A phenylalanine on one strand of the bacterial nitrogen regulatory protein P-II sits at the centre of this binding site. A 68-residue minibinder paired one of its own strands with that strand and brought two helices up against the ring. All structures and binding effects described here were computed, and none were measured.

Target sequence: MKKIEAIIKPFKLDEVKEALQDVGVQGLSVIEVKGFGRQKGHTELYRGAEYVVDFLPKVKIEVVLPEDMVEGAIEAIIDAARTDKIGDGKIFVSNVEQVVRIRTGETGIDAI

Starting binder, the first running best: GEEEQEEDDRRFKRVMMRIFLRSWREFMRENGIPRIDEVRDLGNGVIIRAGDVTFWFDADALIEARRK

The predicted pose of the binder on its target:
């Protein structure tokens, strides 16, 4: 089992949710994130050049999937979230040792 | 060369990380958030969760933006 965490531009959230549904993904979580990036606001200097940096809104989508769904889900997220401009985000993939459905006590793949 | 650019990128990342941490601490103070709940080191970035707020520093995105 793998956990997928995708940090994306907020205006792409609905499109990514739809793309994930189309490849069979259900039961995802959405978390608001403050990304640090080049933005209107604070001016900072580095070697005499000005950089305008501040927090800007991002969203994180989290979902746990069986191994055989991971590649398709990643492709769906990329296709839906990409603008080909800086700040499109990143996808992090990590292992999940165990999942337990609270209502039933089911474990592993059956609990996803 | 390539080595000089990589060295400059590392220095730039350190400076941007310091600015991120300052901005994050200011946000925490202004909003009265008393504690950090999680710090996750991503290698070329960091995620900090403090109560209901999550912060993300991505050095790669900042380096890419600078090169334009």
């Amino acid at each position: 089992m793998k956990k997928i965490e995708a940090i994306i531009k907020p205006f792409k959230l609905d499109e990514v949710k739809e793309a994930l549904q189309d490849v069979g993904v259900q039961g995802l979580s959405v978390i608001e994130v403050k990304g640090f990036g080049r933005q209107k606001g604070h001016t900072e200097l580095y070697r005499g050049a000005e950089y305008v940096v501040d927090f800007l809104p991002k969203v994180k989508i989290e979902v746990v999937l069986p191994e055989d769904m991971v590649e398709g889900a990643i492709e769906a997220i990329i296709d839906a979230a990409r603008t080909d401009k800086i700040g499109d985000g990143k996808i992090f993939v990590s292992n999940v040792e165990q999942v337990v459905r609270i209502r039933t006590g089911e474990t592993g793949i059956d609990a996803i | 060369g390539e080595e000089e650019q990589e060295e400059d990128d590392r220095r730039f990342k350190r400076v941007m990380m310091r600015i991120f941490l300052r901005s994050w601490r200011e946000f925490m103070r202004e909003n009265g958030i008393p504690r950090i709940d999680e710090v996750r080191d991503l290698g070329n970035g960091v995620i900090i969760r403090a109560g209901d707020v999550t912060f993300w520093f991505d050095a790669d995105a900042l380096i890419e933006a600078r090169r334009k």

## Leu42 in a loop

With L42I, the binder was predicted to grip the target far more loosely than the start did. Leu42 had rested against target Phe92, whereas the mutant could not be placed reliably. The two side chains are equal in size, so the position of the branch may have mattered.

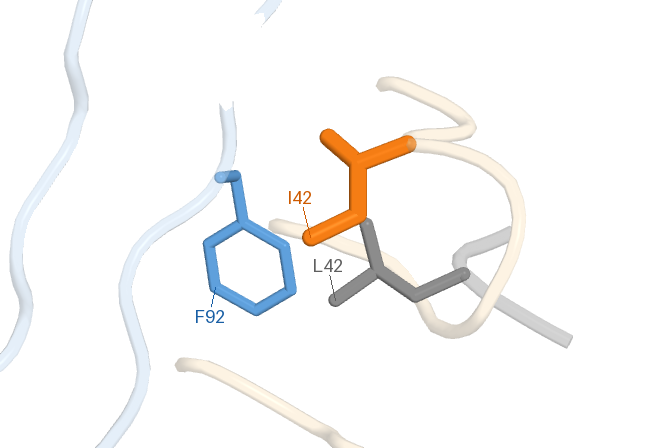
L42I overlaid on the earlier pose beside target Phe92, with the old side chain gray, the new one orange and target residues blue. Throughout, dashed lines are the polar contacts of just the one model drawn; the discussion ignores those that don't recur across predictions.

## Glu64 in helix 2

The E64R mutant likely ranked far below the running best as a binder. Glu64 had leaned on target Ile86, and with arginine no dependable binding mode emerged. Glu64 had no salt bridge to the target, so its contacts left the size of the drop unexplained.

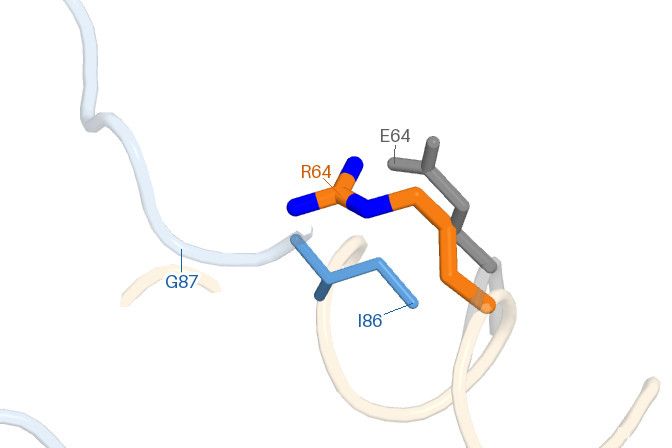
E64R overlaid on the earlier pose, near target Ile86 and Gly87.

## Aspartate at 56

W56D, in strand 3, was expected to lower affinity sharply. Trp56 had touched target Ile7, Gly89 and Lys90 while its backbone hydrogen-bonded to target Lys34 and Phe36. The mutant's placement was uncertain, plausibly because a short, charged side chain could not replace a broad ring in partly nonpolar surroundings.

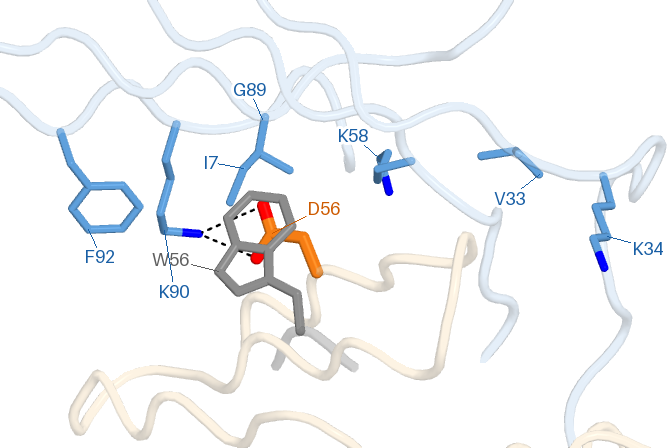
W56D among target Ile7, Lys34, Gly89 and Lys90.

## Gly45 in strand 2

Once G45D was made, the modelled grip was tighter than the running best's. Glycine had made no lasting contact, but Asp45 lay against target Lys90 and Phe92 and formed a salt bridge with the lysine, a likely source of the gain. Binder Trp56 also reached target Lys58, while binder Asp58 lost its packing against Lys90. G45D was carried forward.

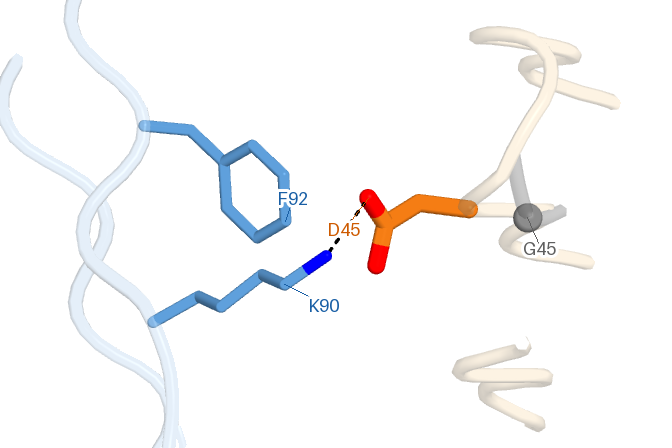
G45D beside target Lys90 and Phe92.

## Asp8 in helix 1

With D8R, the binder likely ranked alongside the running best. In this comparison Asp8 only grazed target Arg47, and Arg8 only grazed target Tyr46; binder Ala65 also lost touch with target Ile86. Such light contact may explain why reversing the charge mattered little. The mutation was not kept.

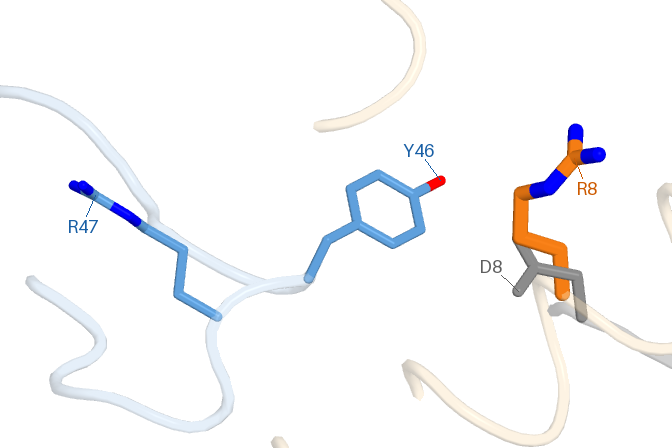
D8R near target Tyr46 and Arg47.

## Positions 11, 55, 60 and 65

R11S/F55L/D60L/A65I was expected to reduce affinity greatly. Binder Arg11 had sat near the like-charged target Arg47, and binder Phe55 against target Lys34 and Phe55. Asp60 had paired with target Lys90, and Ala65 had touched target Arg38 and Ile86. No trustworthy complex emerged, and no single mutation could be blamed.

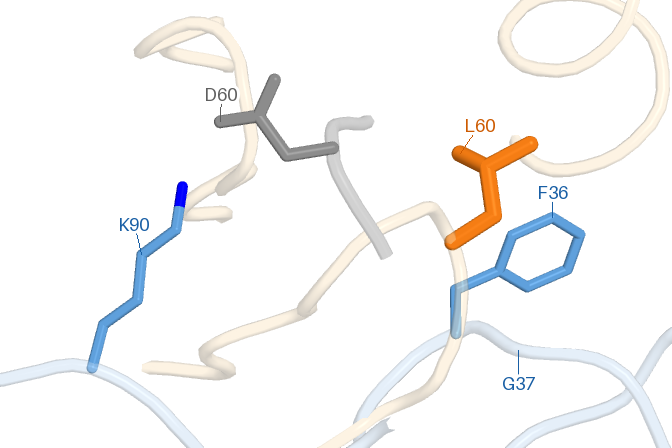
D60L overlaid on the earlier pose, with target Phe36, Gly37 and Lys90.

## Arg66 in helix 2

After R66Y, the binder was predicted to hold on about as tightly as the running best. Arg66 had both packed against and hydrogen-bonded to target Tyr51. Tyrosine retained only the packing, suggesting that the bond added little or that the ring compensated. Arg66 stayed.

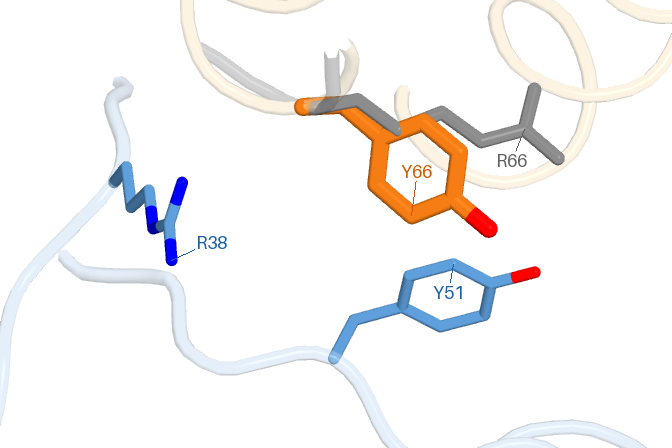
R66Y near target Arg38 and Tyr51.

## Phe20 in helix 1

The F20D mutant fell far below the running best in predicted binding. Phe20 had nestled against target Phe36 and Phe55, and with aspartate the binder found no convincing position. Burying a charge among aromatic rings strips away its water without supplying a partner, which probably contributed.

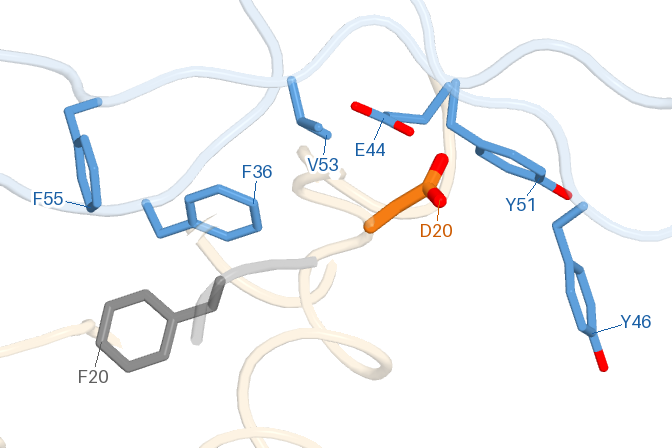
F20D overlaid on the earlier pose, with target residues including Phe36 and Phe55.

## Phenylalanine at 40

R40F, in strand 1, was expected to lower affinity. Arg40 had formed a salt bridge with target Glu5, despite lying near the positive target Lys60. Phenylalanine made no persistent contact, so losing the attraction apparently outweighed any relief from repulsion.

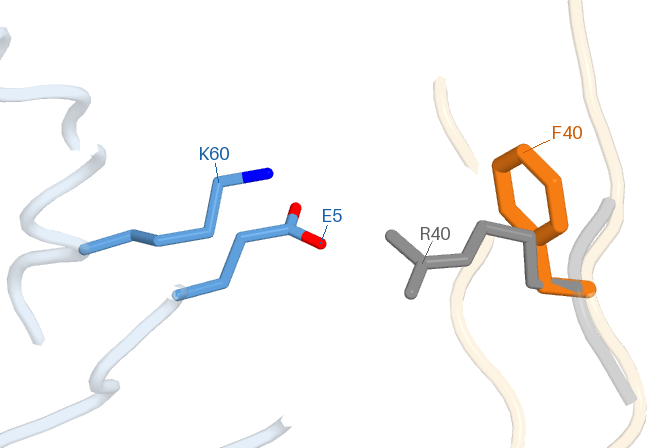
R40F near target Glu5 and Lys60.

## Ala65 in helix 2

With A65N, the computed grip was about the same as the running best's. Asparagine preserved the backbone hydrogen bond to target Arg38 and the contact with target Ile86, but no longer packed against Arg38. Its amide found no new partner, and Ala65 was retained.

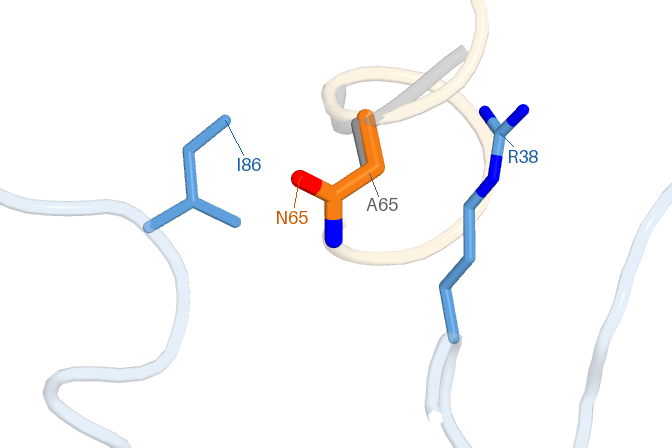
A65N beside target Arg38 and Ile86.

## Methionine at 40

The R40M mutant likely ranked below the running best. Methionine is long and flexible like arginine, yet it lost the salt bridge to target Glu5 and gained no stable contact. Together with R40F, this pointed to charge as the useful feature here.

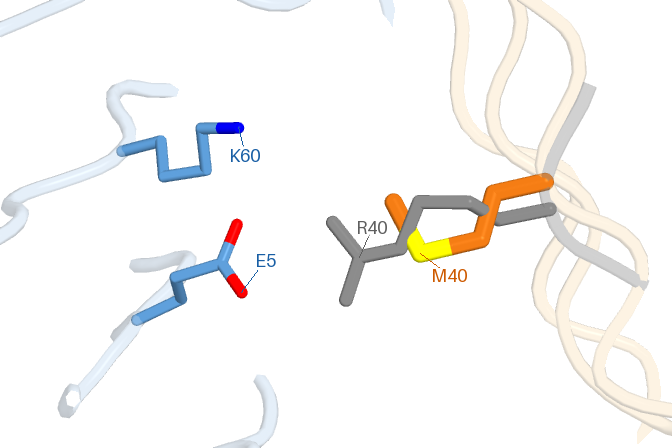
R40M near target Glu5 and Lys60.

## Phenylalanine at 56

W56F was expected to weaken binding. The backbone hydrogen bonds and the contact with target Ile7 survived, but the smaller ring lost target Lys58, Gly89 and Lys90. Both Phe56 and binder Ile47 now touched target Phe92, which apparently did not make up for tryptophan's wider reach.

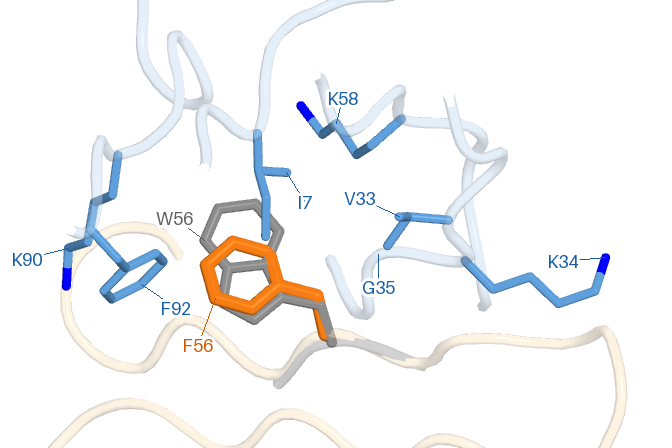
W56F among target Ile7, Lys58, Lys90 and Phe92.

## Trp24 in helix 1

Once W24A was made, the binder was predicted to grip more tightly than the running best. Tryptophan and alanine both merely brushed target Phe55, so the contacts did not explain the gain. The bulky ring may have been awkward to accommodate. W24A joined G45D in the running best.

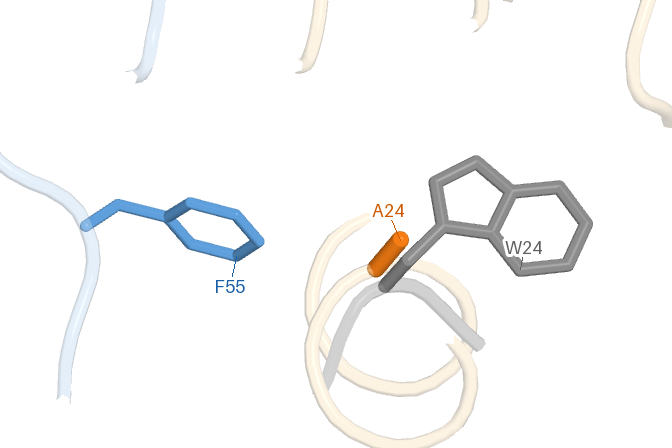
W24A beside target Phe55.

## Positions 8, 19, 55 and 57

With D8E/I19F/F55V/F57L, the binder likely ranked far below the running best. In that design, Asp8 engaged target Tyr46 and Arg47, Ile19 and Phe57 both met target Phe36, and binder Phe55 touched target Lys34 and Phe55. The mutant had no reliable placement. Reshaping three hydrophobic side chains may have spoiled the fit, though the effects could not be separated.

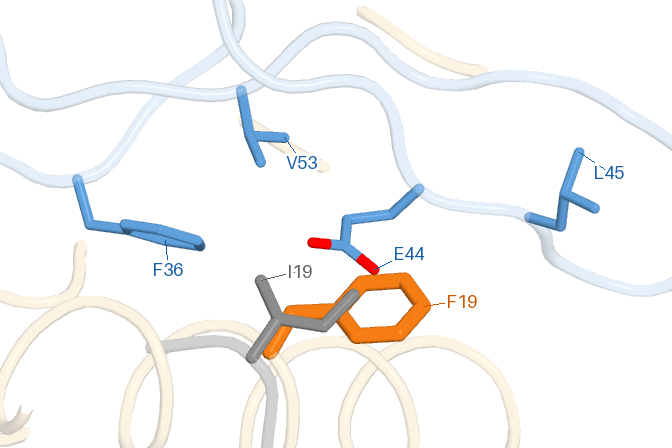
I19F with target Phe36, Glu44, Leu45 and Val53.

## Glutamate at 56

W56E was expected to reduce affinity. Glutamate maintained the strand pairing and touched target Ile7, but gave up target Gly35, Lys58, Gly89 and Lys90. Binder Arg11 also no longer sat near target Arg47. As with phenylalanine, intact backbone bonds seemed insufficient without the large ring.

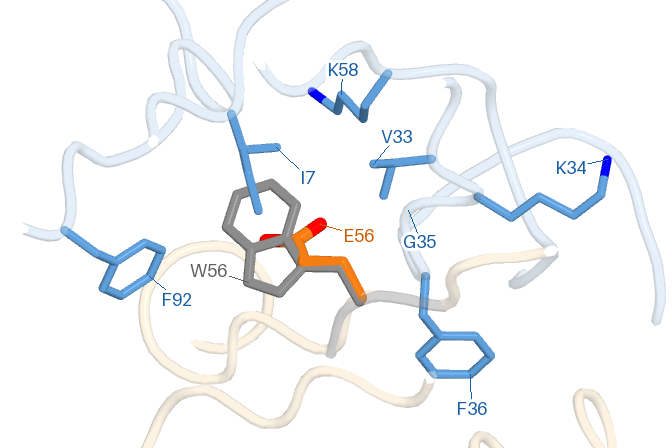
W56E among target Ile7, Lys34, Gly35, Phe36 and Lys58.

## Positions 8, 24, 27 and 68

D8E/A24I/F27Y/K68Q gave a tighter predicted grip than the running best. Ile24 settled against target Phe55, which alanine had scarcely reached. Tyr27 and Gln68 preserved contacts with target Lys34 and Ile86, respectively, while Glu8 lost aspartate's hydrogen bonds to target Tyr46 and salt bridge to target Arg47. The added packing was a plausible contributor, but no mutant isolated it. All four mutations were carried forward.

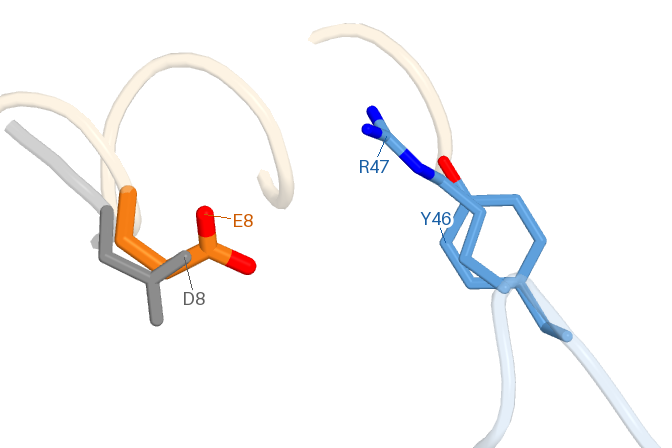
D8E near target Tyr46 and Arg47.

## Phe12 in helix 1

The F12L mutant likely ranked below the running best. Phe12 had spanned target Tyr46 and Tyr51, whereas leucine reached only Tyr51. Binder Met16 picked up a contact with Tyr51 too, but a ring touching both tyrosines appeared to serve better.

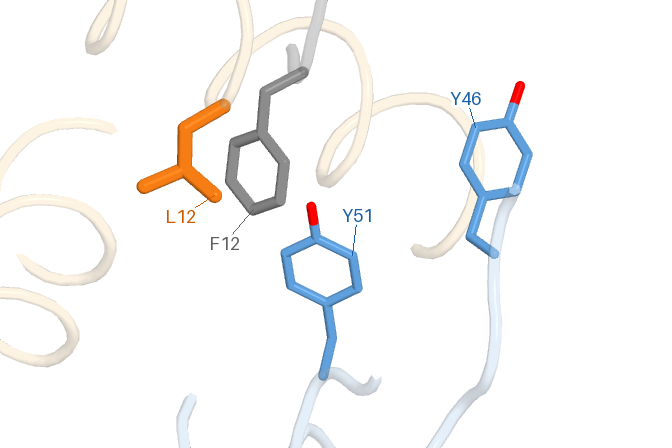
F12L beside target Tyr46 and Tyr51.

## Ile19 in helix 1

I19A was expected to leave affinity roughly intact. Alanine still touched target Phe36 and also met target Glu44. Binder Glu8 and Arg11 gained contact with target Tyr46, and binder Met16 with Glu44, while binder Ala65 stopped packing against target Arg38. These shifts may have offset the smaller side chain. Ile19 stayed.

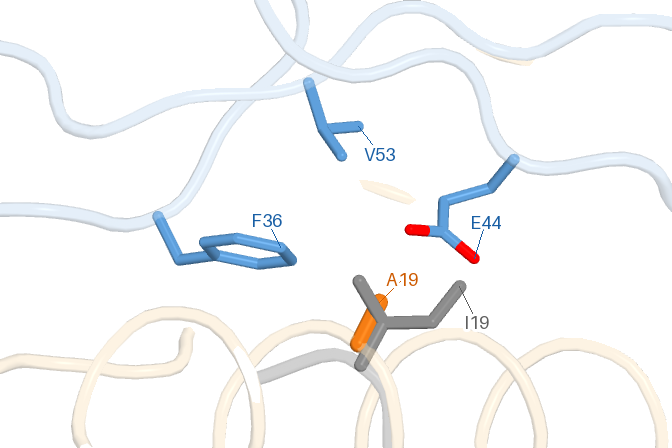
I19A with target Phe36, Glu44 and Val53.

## Positions 23, 24, 46 and 61

With S23A/I24A/V46L/A61E, the modelled grip was looser than the running best's. Ala23 still touched target Phe55, but Ala24 hardly did, and position 46 remained out of steady contact. Glu61 lay against target Ile86 and hydrogen-bonded to the backbone of target Gly87, while binder Asp58 regained packing against target Lys90. Thinner coverage of target Phe55 may have outweighed these additions, though any of the four mutations could have contributed.

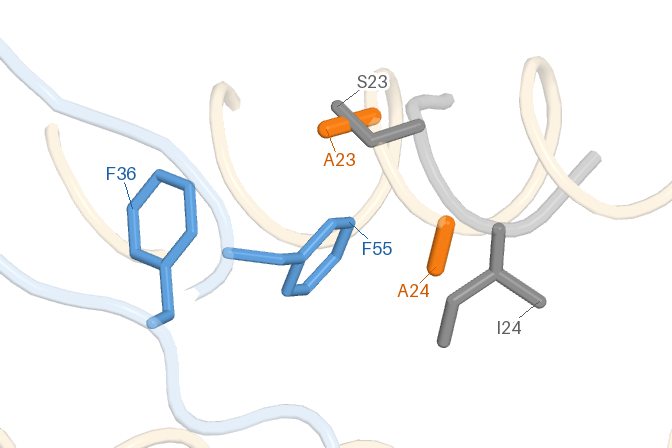
S23A/I24A beside target Phe36 and Phe55.

## What the target wants

The best design overall was D8E/W24I/F27Y/G45D/K68Q, predicted to bind far better than the start.

Its sequence: GEEEQEEEDRRFKRVMMRIFLRSIREYMRENGIPRIDEVRDLGNDVIIRAGDVTFWFDADALIEARRQ

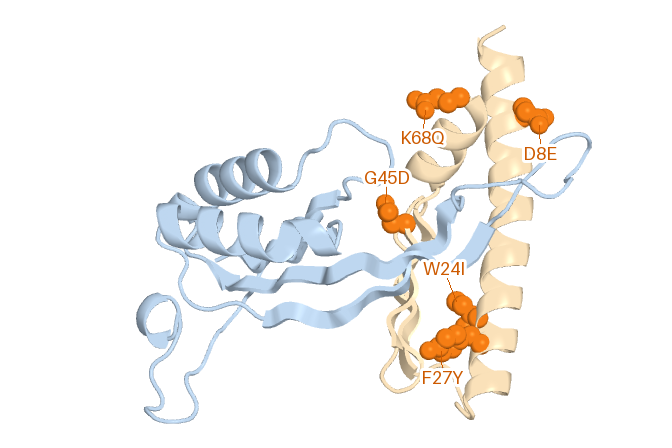
The whole final complex, with the target pale blue, the binder pale orange and side chains that differ from the start as orange spheres.

The predictions favored a binder strand paired with target Lys34 and Phe36, carrying tryptophan at 56 to reach from target Ile7 to Lys58 and Lys90. They also favored aromatic rings facing aromatic rings: binder Phe20 against target Phe36 and Phe55, and binder Phe12 against target Tyr46 and Tyr51. Leucine suited position 42, beside target Phe92. At 24, alanine outranked tryptophan, and isoleucine featured in the best combination.

Around this core, the preferred designs matched charges, with binder Arg40 facing target Glu5, and binder Asp45, Asp58 and Asp60 gathered around target Lys90. Binder positions 8, 19, 65 and 66 each tolerated the one substitution tried alone. The predictions argued against acidic residues at 20 or 56, smaller side chains at 12 or 56, uncharged hydrophobics at 40, isoleucine at 42 and arginine at 64.